Designing a minibinder against ribosomal protein L7ae

The site on 50S ribosomal protein L7ae from Clostridia poses a mixed chemical problem: hydrophobic side chains on neighbouring helices lie among lysine, arginine and polar loop residues. A binder has to cover the greasy surface while accommodating the charges around it. Here a 64-residue minibinder meets it with its third and fourth helices. All structures and changes in binding are computed predictions, and none has been checked by measurement.

Target: MGRPEKNNFSILGLCMRAGKLVTGAQAVEKSIKHGEGVLALIDAAASDGTKKAIHDACEYMQIEYAVLPEGALSRETGKANRMAAAVTDASFAKAIKKCLEQTKQSDTIEGCI

Starting binder: FFFHLKKELLAAIGDESRLDYVIRRIKDILRRASRRVRLRAYLMLAEVYIETDEGQDIINRVRN

Modelled complex:
Amino acid sequence: MGRPEKNNFSILGLCMRAGKLVTGAQAVEKSIKHGEGVLALIDAAASDGTKKAIHDACEYMQIEYAVLPEGALSRETGKANRMAAAVTDASFAKAIKKCLEQTKQSDTIEGCI
Amino acid sequence: FFFHLKKELLAAIGDESRLDYVIRRIKDILRRASRRVRLRAYLMLAEVYIETDEGQDIINRVRN
Repeated sequence: MGRPEKNNFSILGLCMRAGKLVTGAQAVEKSIKHGEGVLALIDAAASDGTKKAIHDACEYMQIEYAVLPEGALSRETGKANRMAAAVTDASFAKAIKKCLEQTKQSDTIEGCI
Repeated sequence: FFFHLKKELLAAIGDESRLDYVIRRIKDILRRASRRVRLRAYLMLAEVYIETDEGQDIINRVRN
């Protein structure tokens, strides 16, 4: 049985290859607070502390964020235990938001709604 | 250069042989080009993703 259409997050891999994706909860929080990150992505399995830290930084800086299905971020980056990422390019952020709209119901994009 | 390549890619949508040709050219650029040129190619692909419904398939094919 082949892998199903979970590759709908392939834009994240492209973003990383372009050098526009910061990964790791601490690095993501810094990126947002320094005005570099323009979209935050949080793994659904991230700890409550990680979710809160990134949420609070995004709210303060008025940055959008989204929750990704468990494992999607690690799968698309090829890096184990990556619970958070920040997109640092506006074009990639727009592309990733389009990807999220196409793959889900509307209730997983916090800050966009 | 990337403006014309993007136009070629968009025009190739719906024509599999043209699309395959353009994708192969993009993959060659990504393999051989400098870091700065590769960034420009990735940004072009992000634009195609935004502007088309076929963009996800195109990115998947470029990754492979």

Each design makes swaps in the binder and is compared with the working design, the best so far.

1. Tyr42→His + Leu45→Ala alters two helix 3 residues that rest on target Leu14, with Tyr42 also covering Arg17 and Ala18. The design underperforms badly in silico, and the starting binder stays. No reliable binding arrangement emerges. Both swaps remove hydrophobic surface, a likely cause, though their effects cannot be separated.

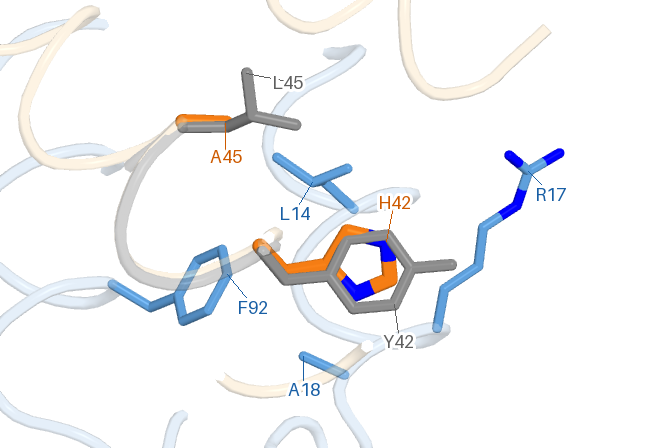
Tyr42→His + Leu45→Ala by target Leu14, Arg17, Ala18 and Phe92, with old side chains gray, new ones orange and target residues blue. The close-ups each come from a single predicted structure, whose polar contacts are dashed; some don't hold up in repeat predictions, and the text doesn't count them.

2. Gln56→Glu + Arg63→Leu moves to helix 4. Gln56 hydrogen-bonds to the backbone of target Asn8; Arg63 touches target Ser10 and pairs with Glu76, but sits near the like-charged Arg17. In silico the pair outperforms the start by a wide margin and becomes the working design. Glu56 hydrogen-bonds to both backbone and side chain of Ser10, which binder Asn60 releases, while Leu63 packs against Leu14 and Arg17. Better polar anchoring and relief of repulsion may both contribute.

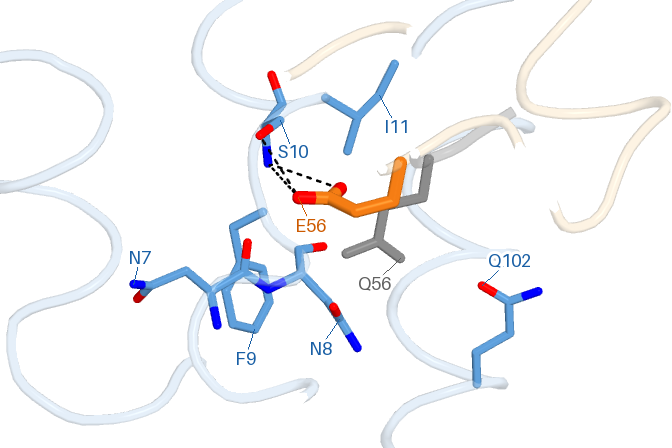
Gln56→Glu beside target Asn8, Ser10 and Ile11.

3. Tyr49→Phe + Asn60→Ala changes a ring lying against target Ile11, Ala95, Lys98 and Cys99, and an amide that only grazes Ser10. This design underperforms severely in silico and is dropped. Phe49 keeps its backbone hydrogen bond to Lys98 but stops packing against it, Ala60 has no stable partner, and binder Glu56 loses part of its hold on Ser10. Either swap could be responsible.

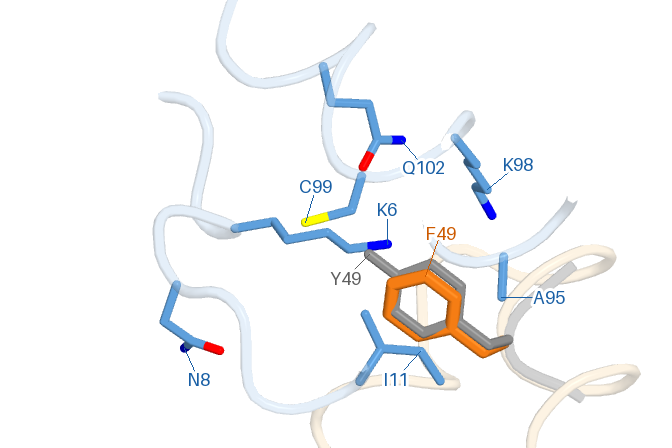
Tyr49→Phe among target Ile11, Ala95, Lys98 and Cys99.

4. Arg32→Tyr replaces a helix 2 residue with no lasting target contact. It outperforms the working design in silico and is carried forward. Tyr32 also stays clear of the target, but binder Asp53 and Asn60 gain hydrogen bonds to target Gln102 and Ser10, respectively. Any benefit is presumably indirect.

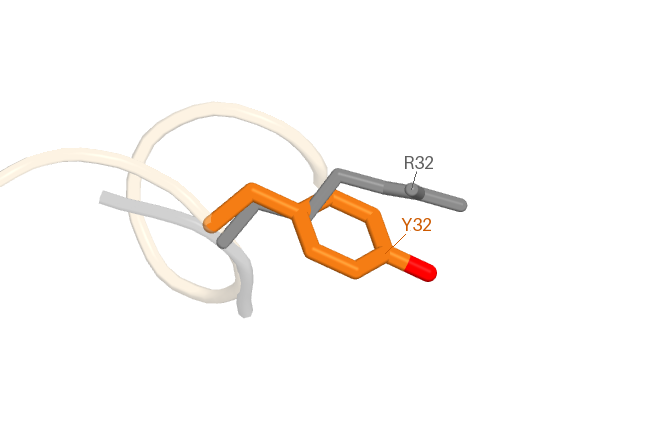
Arg32→Tyr, with no target residue near enough to draw.

5. Ala46→Leu enlarges a helix 3 side chain facing target Phe92. The swap underperforms in silico and is not kept. Leu46 touches Ser91 and Phe92, but binder Leu43 leaves Phe92, and Tyr49 loses both Cys99 and its hydrogen bond to Lys98. The extra bulk probably keeps the helix from seating closely.

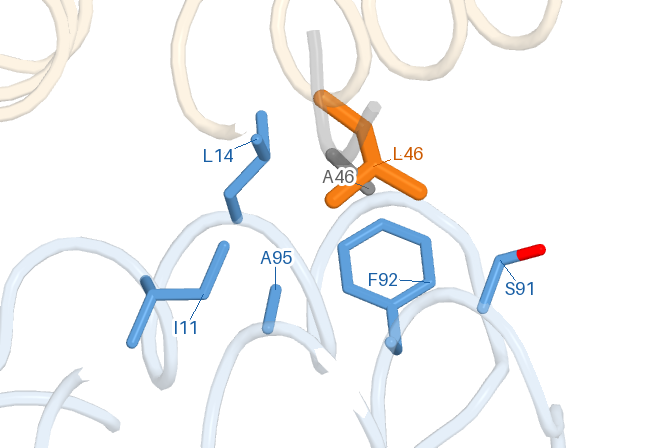
Ala46→Leu next to target Ser91 and Phe92.

6. Tyr42→Arg puts a charged chain in place of the ring covering target Leu14, Arg17 and Ala18. In silico it underperforms heavily and is discarded. The complex has no convincing predicted geometry, plausibly because ring packing is lost and a positive charge arrives beside Arg17.

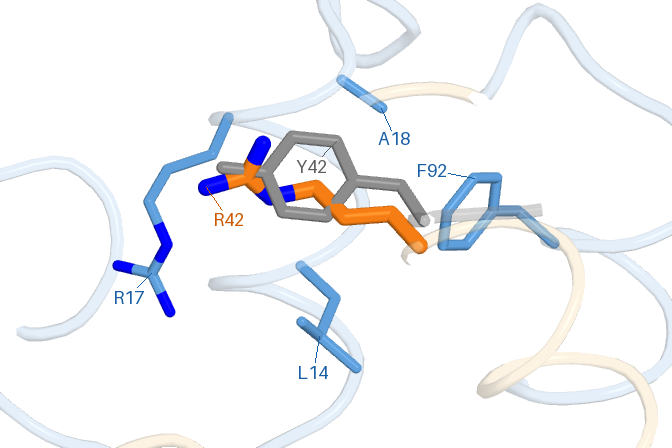
Tyr42→Arg near target Leu14, Arg17, Ala18 and Phe92.

7. Tyr49→Lys exchanges the ring spanning target Ile11, Ala95, Lys98 and Cys99 for a flexible cation. It too is dropped, underperforming by far in silico. The binder shifts: Lys49 touches Asn8 and Ile11 and hydrogen-bonds to the Asn7 backbone, while binder Leu45, Ala46 and Ile50 lose packing partners. Lysine seems ill suited to a largely nonpolar patch beside another lysine.

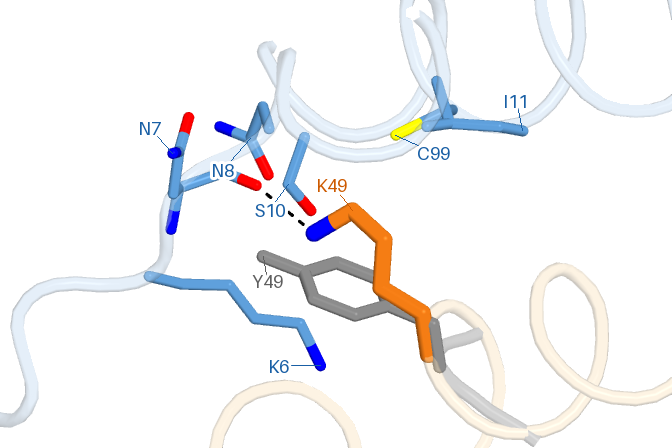
Tyr49→Lys with target Asn7, Asn8 and Ile11.

8. Asp53→Tyr alters a loop residue that forms a salt bridge with target Lys98 and a hydrogen bond with Gln102. The result underperforms sharply in silico, so Asp53 stays. Tyr53 finds no steady partner, the binder moves, and its Tyr49 loses Ala95 and the bond to Lys98. The salt bridge probably helps hold this end in register.

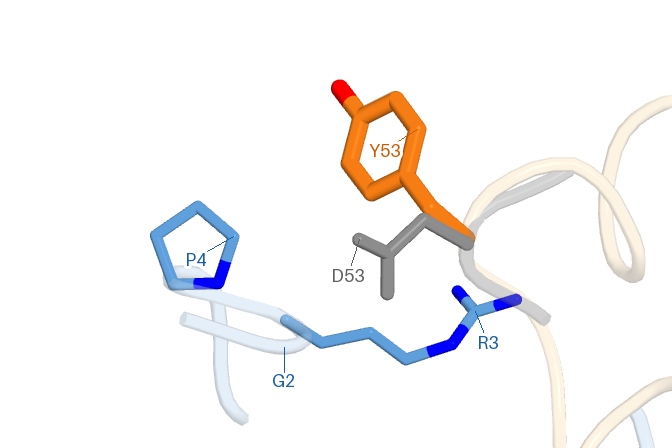
Asp53→Tyr with target Gly2, Arg3 and Pro4.

9. Leu63→Gln makes polar a side chain lying against target Arg17. It underperforms in silico and is set aside. Gln63 keeps that packing and even adds a hydrogen bond to Arg17, while binder Ile59 loses target Ile11. An exposed hydrogen bond competes with water and may be worth less than leucine's hydrophobic surface.

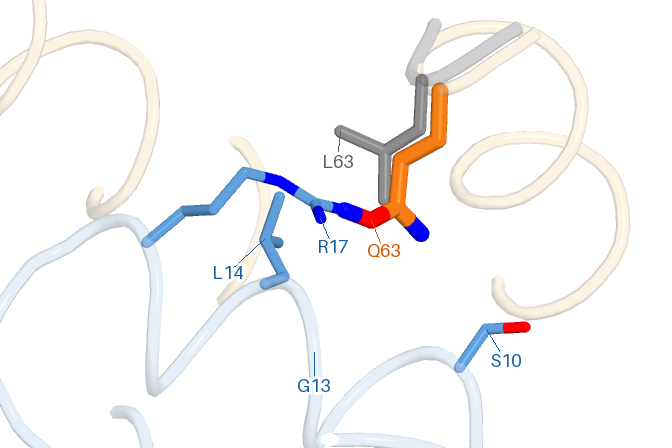
Leu63→Gln beside target Leu14 and Arg17.

10. Asp57→Tyr changes a helix 4 residue that has no steady partner on the target. In silico this design outperforms the working design and replaces it. Tyr57 makes no stable contact either; binder Tyr42 gains target Phe92, and Ile59 loses Ile11. The same exchange appears in design 9, so it does not explain the gain.

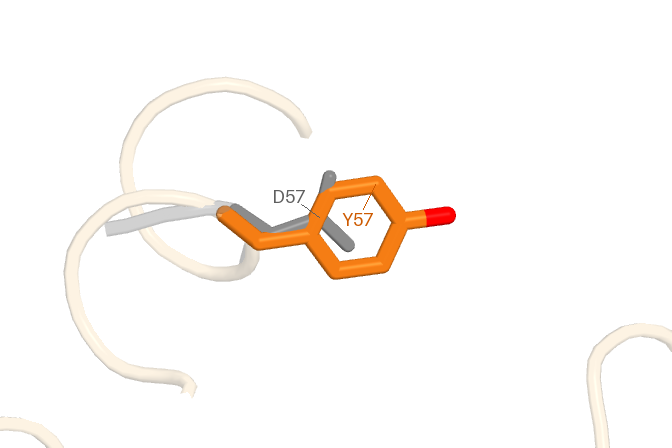
Asp57→Tyr, with no target residue close enough to show.

11. Leu43→Tyr places a ring where leucine touches target Phe92. The design performs about level with the working design in silico, and Leu43 remains. Tyr43 adds packing on Ser91 and Asp89 and a hydrogen bond to the latter, but binder Tyr42 gives up Phe92. The gains and the loss may cancel.

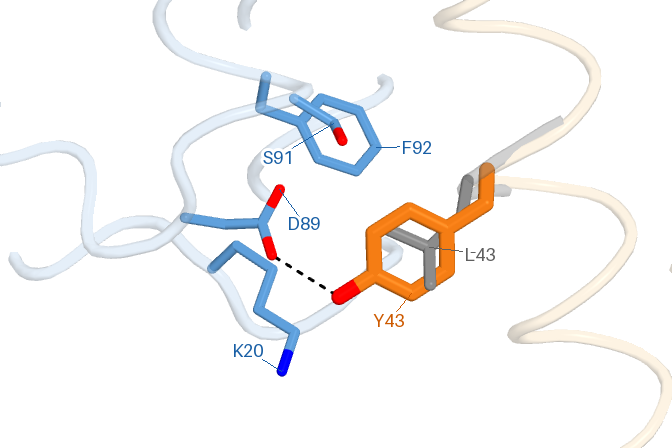
Leu43→Tyr by target Asp89, Ser91 and Phe92.

12. Tyr42→Phe removes only the hydroxyl from the ring now contacting target Leu14, Arg17, Ala18 and Phe92. The swap underperforms markedly in silico and is rejected. Phe42 retains those partners, yet the binder shifts, pulling its Ala46 off Phe92 and Tyr49 off Ala95 and Lys98. The hydroxyl has no evident hydrogen bond to the target, so the contacts leave its importance unexplained.

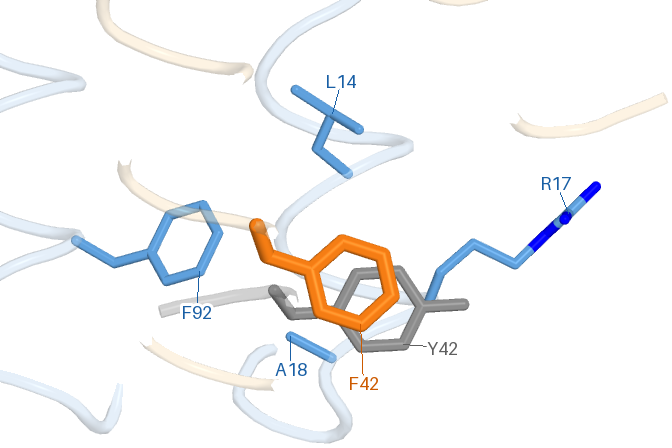
Tyr42→Phe against target Leu14, Arg17, Ala18 and Phe92.

13. Asp53→Glu lengthens the acid paired with target Lys98 by a methylene. In silico the design underperforms greatly, and the aspartate is retained. In a displaced complex, Glu53 lies against target Arg3 and Pro4, with no salt bridge to Lys98. Charge alone appears insufficient; side-chain length probably matters too.

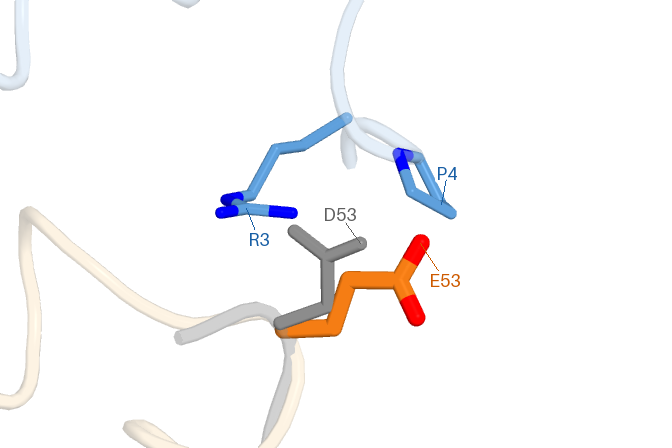
Asp53→Glu near target Arg3 and Pro4.

14. Leu45→Val + Asn60→Leu shortens a side chain on target Leu14 and replaces an amide that just brushes Ser10. The pair underperforms drastically in silico and is abandoned. No trustworthy docking is predicted. Valine has less reach and suits helices less well than leucine, but the swap at 60 may share the blame.

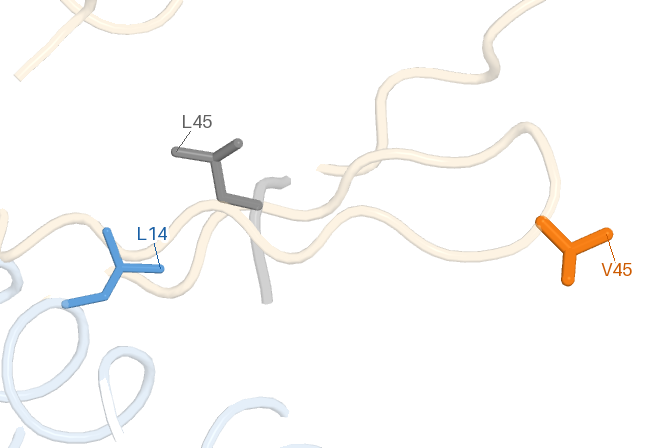
Leu45→Val beside target Leu14.

15. Asp15→Ser changes a loop residue without a persistent target contact. It underperforms by a large margin in silico, so Asp15 stays. Ser15 has no stable contact either, yet the binder slides much as in design 13. The interface offers no direct explanation; the aspartate might support the binder's own fold.

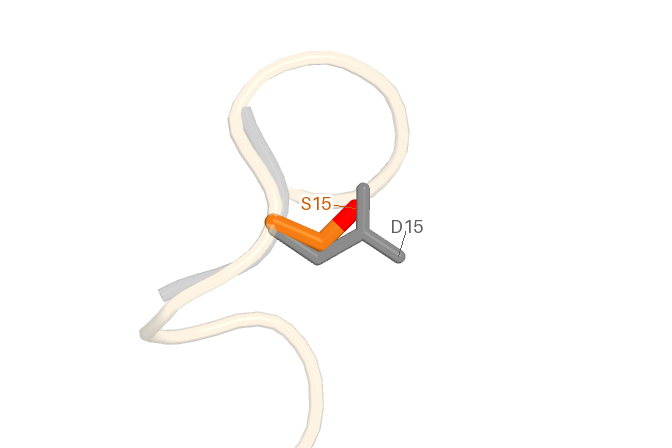
Asp15→Ser, with no target residue within drawing range.

16. Leu45→Met + Glu56→Asn alters the leucine on target Leu14 and the acid bonded to Ser10. This combination underperforms in silico and is not adopted. Met45 still meets Leu14, whereas Asn56 touches only Asn8. The missing Ser10 hydrogen bonds are a plausible cause, although neither swap is tested alone.

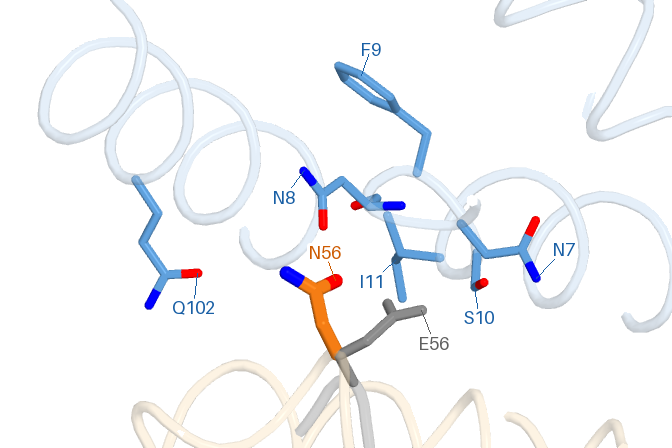
Glu56→Asn beside target Asn8 and Ser10.

17. Tyr42→Ile + Ala46→Arg replaces the ring over target Leu14, Arg17, Ala18 and Phe92, and the methyl against Ser91 and Phe92. In silico it underperforms severely and goes no further. Arg46 gains a salt bridge to target Asp89, but Ile42 misses Phe92, and binder Ile50 and Thr52 lose Lys94 and Lys98, respectively. The new ion pair apparently cannot offset a lost ring, added bulk, or both.

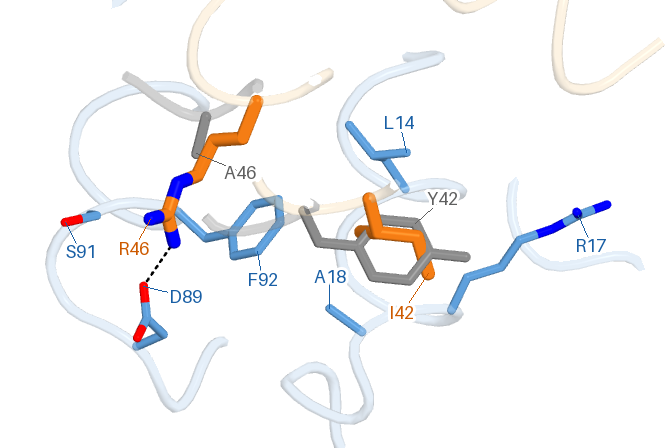
Tyr42→Ile + Ala46→Arg among target Leu14, Arg17, Asp89 and Phe92.

18. Ile50→Val + Leu63→Asn changes an isoleucine that packs against target Lys94 and Ala95 and bonds through its backbone to Lys98, along with the leucine on Leu14 and Arg17. The design underperforms heavily in silico, leaving the working design unchanged. The binder shifts, Val50 loses Lys94 and makes its backbone bond to Gln102 instead, and Asn63 scarcely reaches Arg17. Reduced hydrophobic cover at either position could account for this.

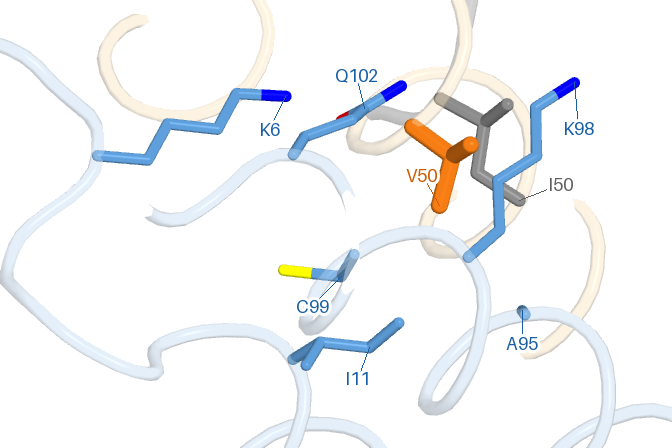
Ile50→Val near target Ala95, Lys98 and Gln102.

The best overall is design 10, which carries Arg32→Tyr + Gln56→Glu + Asp57→Tyr + Arg63→Leu. It far outperforms the start in silico, and its interface is predicted with confidence.

Final binder: FFFHLKKELLAAIGDESRLDYVIRRIKDILRYASRRVRLRAYLMLAEVYIETDEGEYIINRVLN

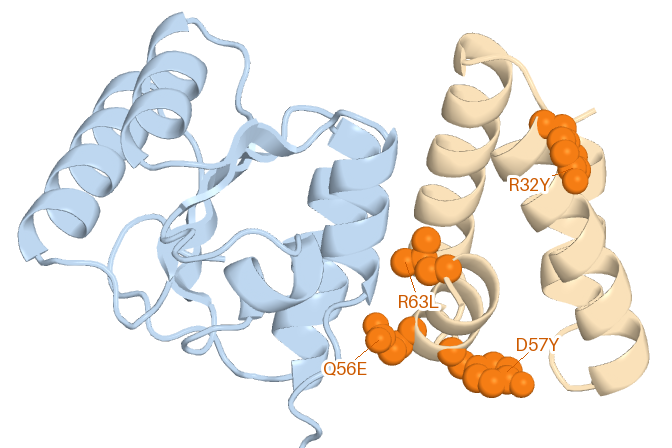
The final complex, with the target pale blue, the binder pale orange and side chains that differ from the start as orange spheres.

The predictions favor a closely seated helix 3. Binder Tyr42 covers target Leu14, Arg17, Ala18 and Phe92, and Tyr49 lies against Ile11, Ala95 and Cys99; no replacement tried holds up at either position. A small Ala46 fits against Phe92, and position 43 accepts leucine or tyrosine. Leu45 and Ile50 supply aliphatic packing, though their swaps are tested only in pairs.

Around that core, the predictions favor specific polar partners. Target Lys98 takes a salt bridge from the short Asp53 and hydrogen bonds from the binder backbone at 49, 50 and 52. On helix 4, Glu56 bonds to target Ser10, while the hydrophobic Ile59 and Leu63 cover Leu14. Away from the interface, tyrosines at 32 and 57 and aspartate at 15 are preferred for unclear reasons.

The changes to avoid, as modelled, are positive charge at 42 or 49, bulk at 46, a longer or aromatic side chain at 53, and giving up hydrophobic packing at 63 for a hydrogen bond.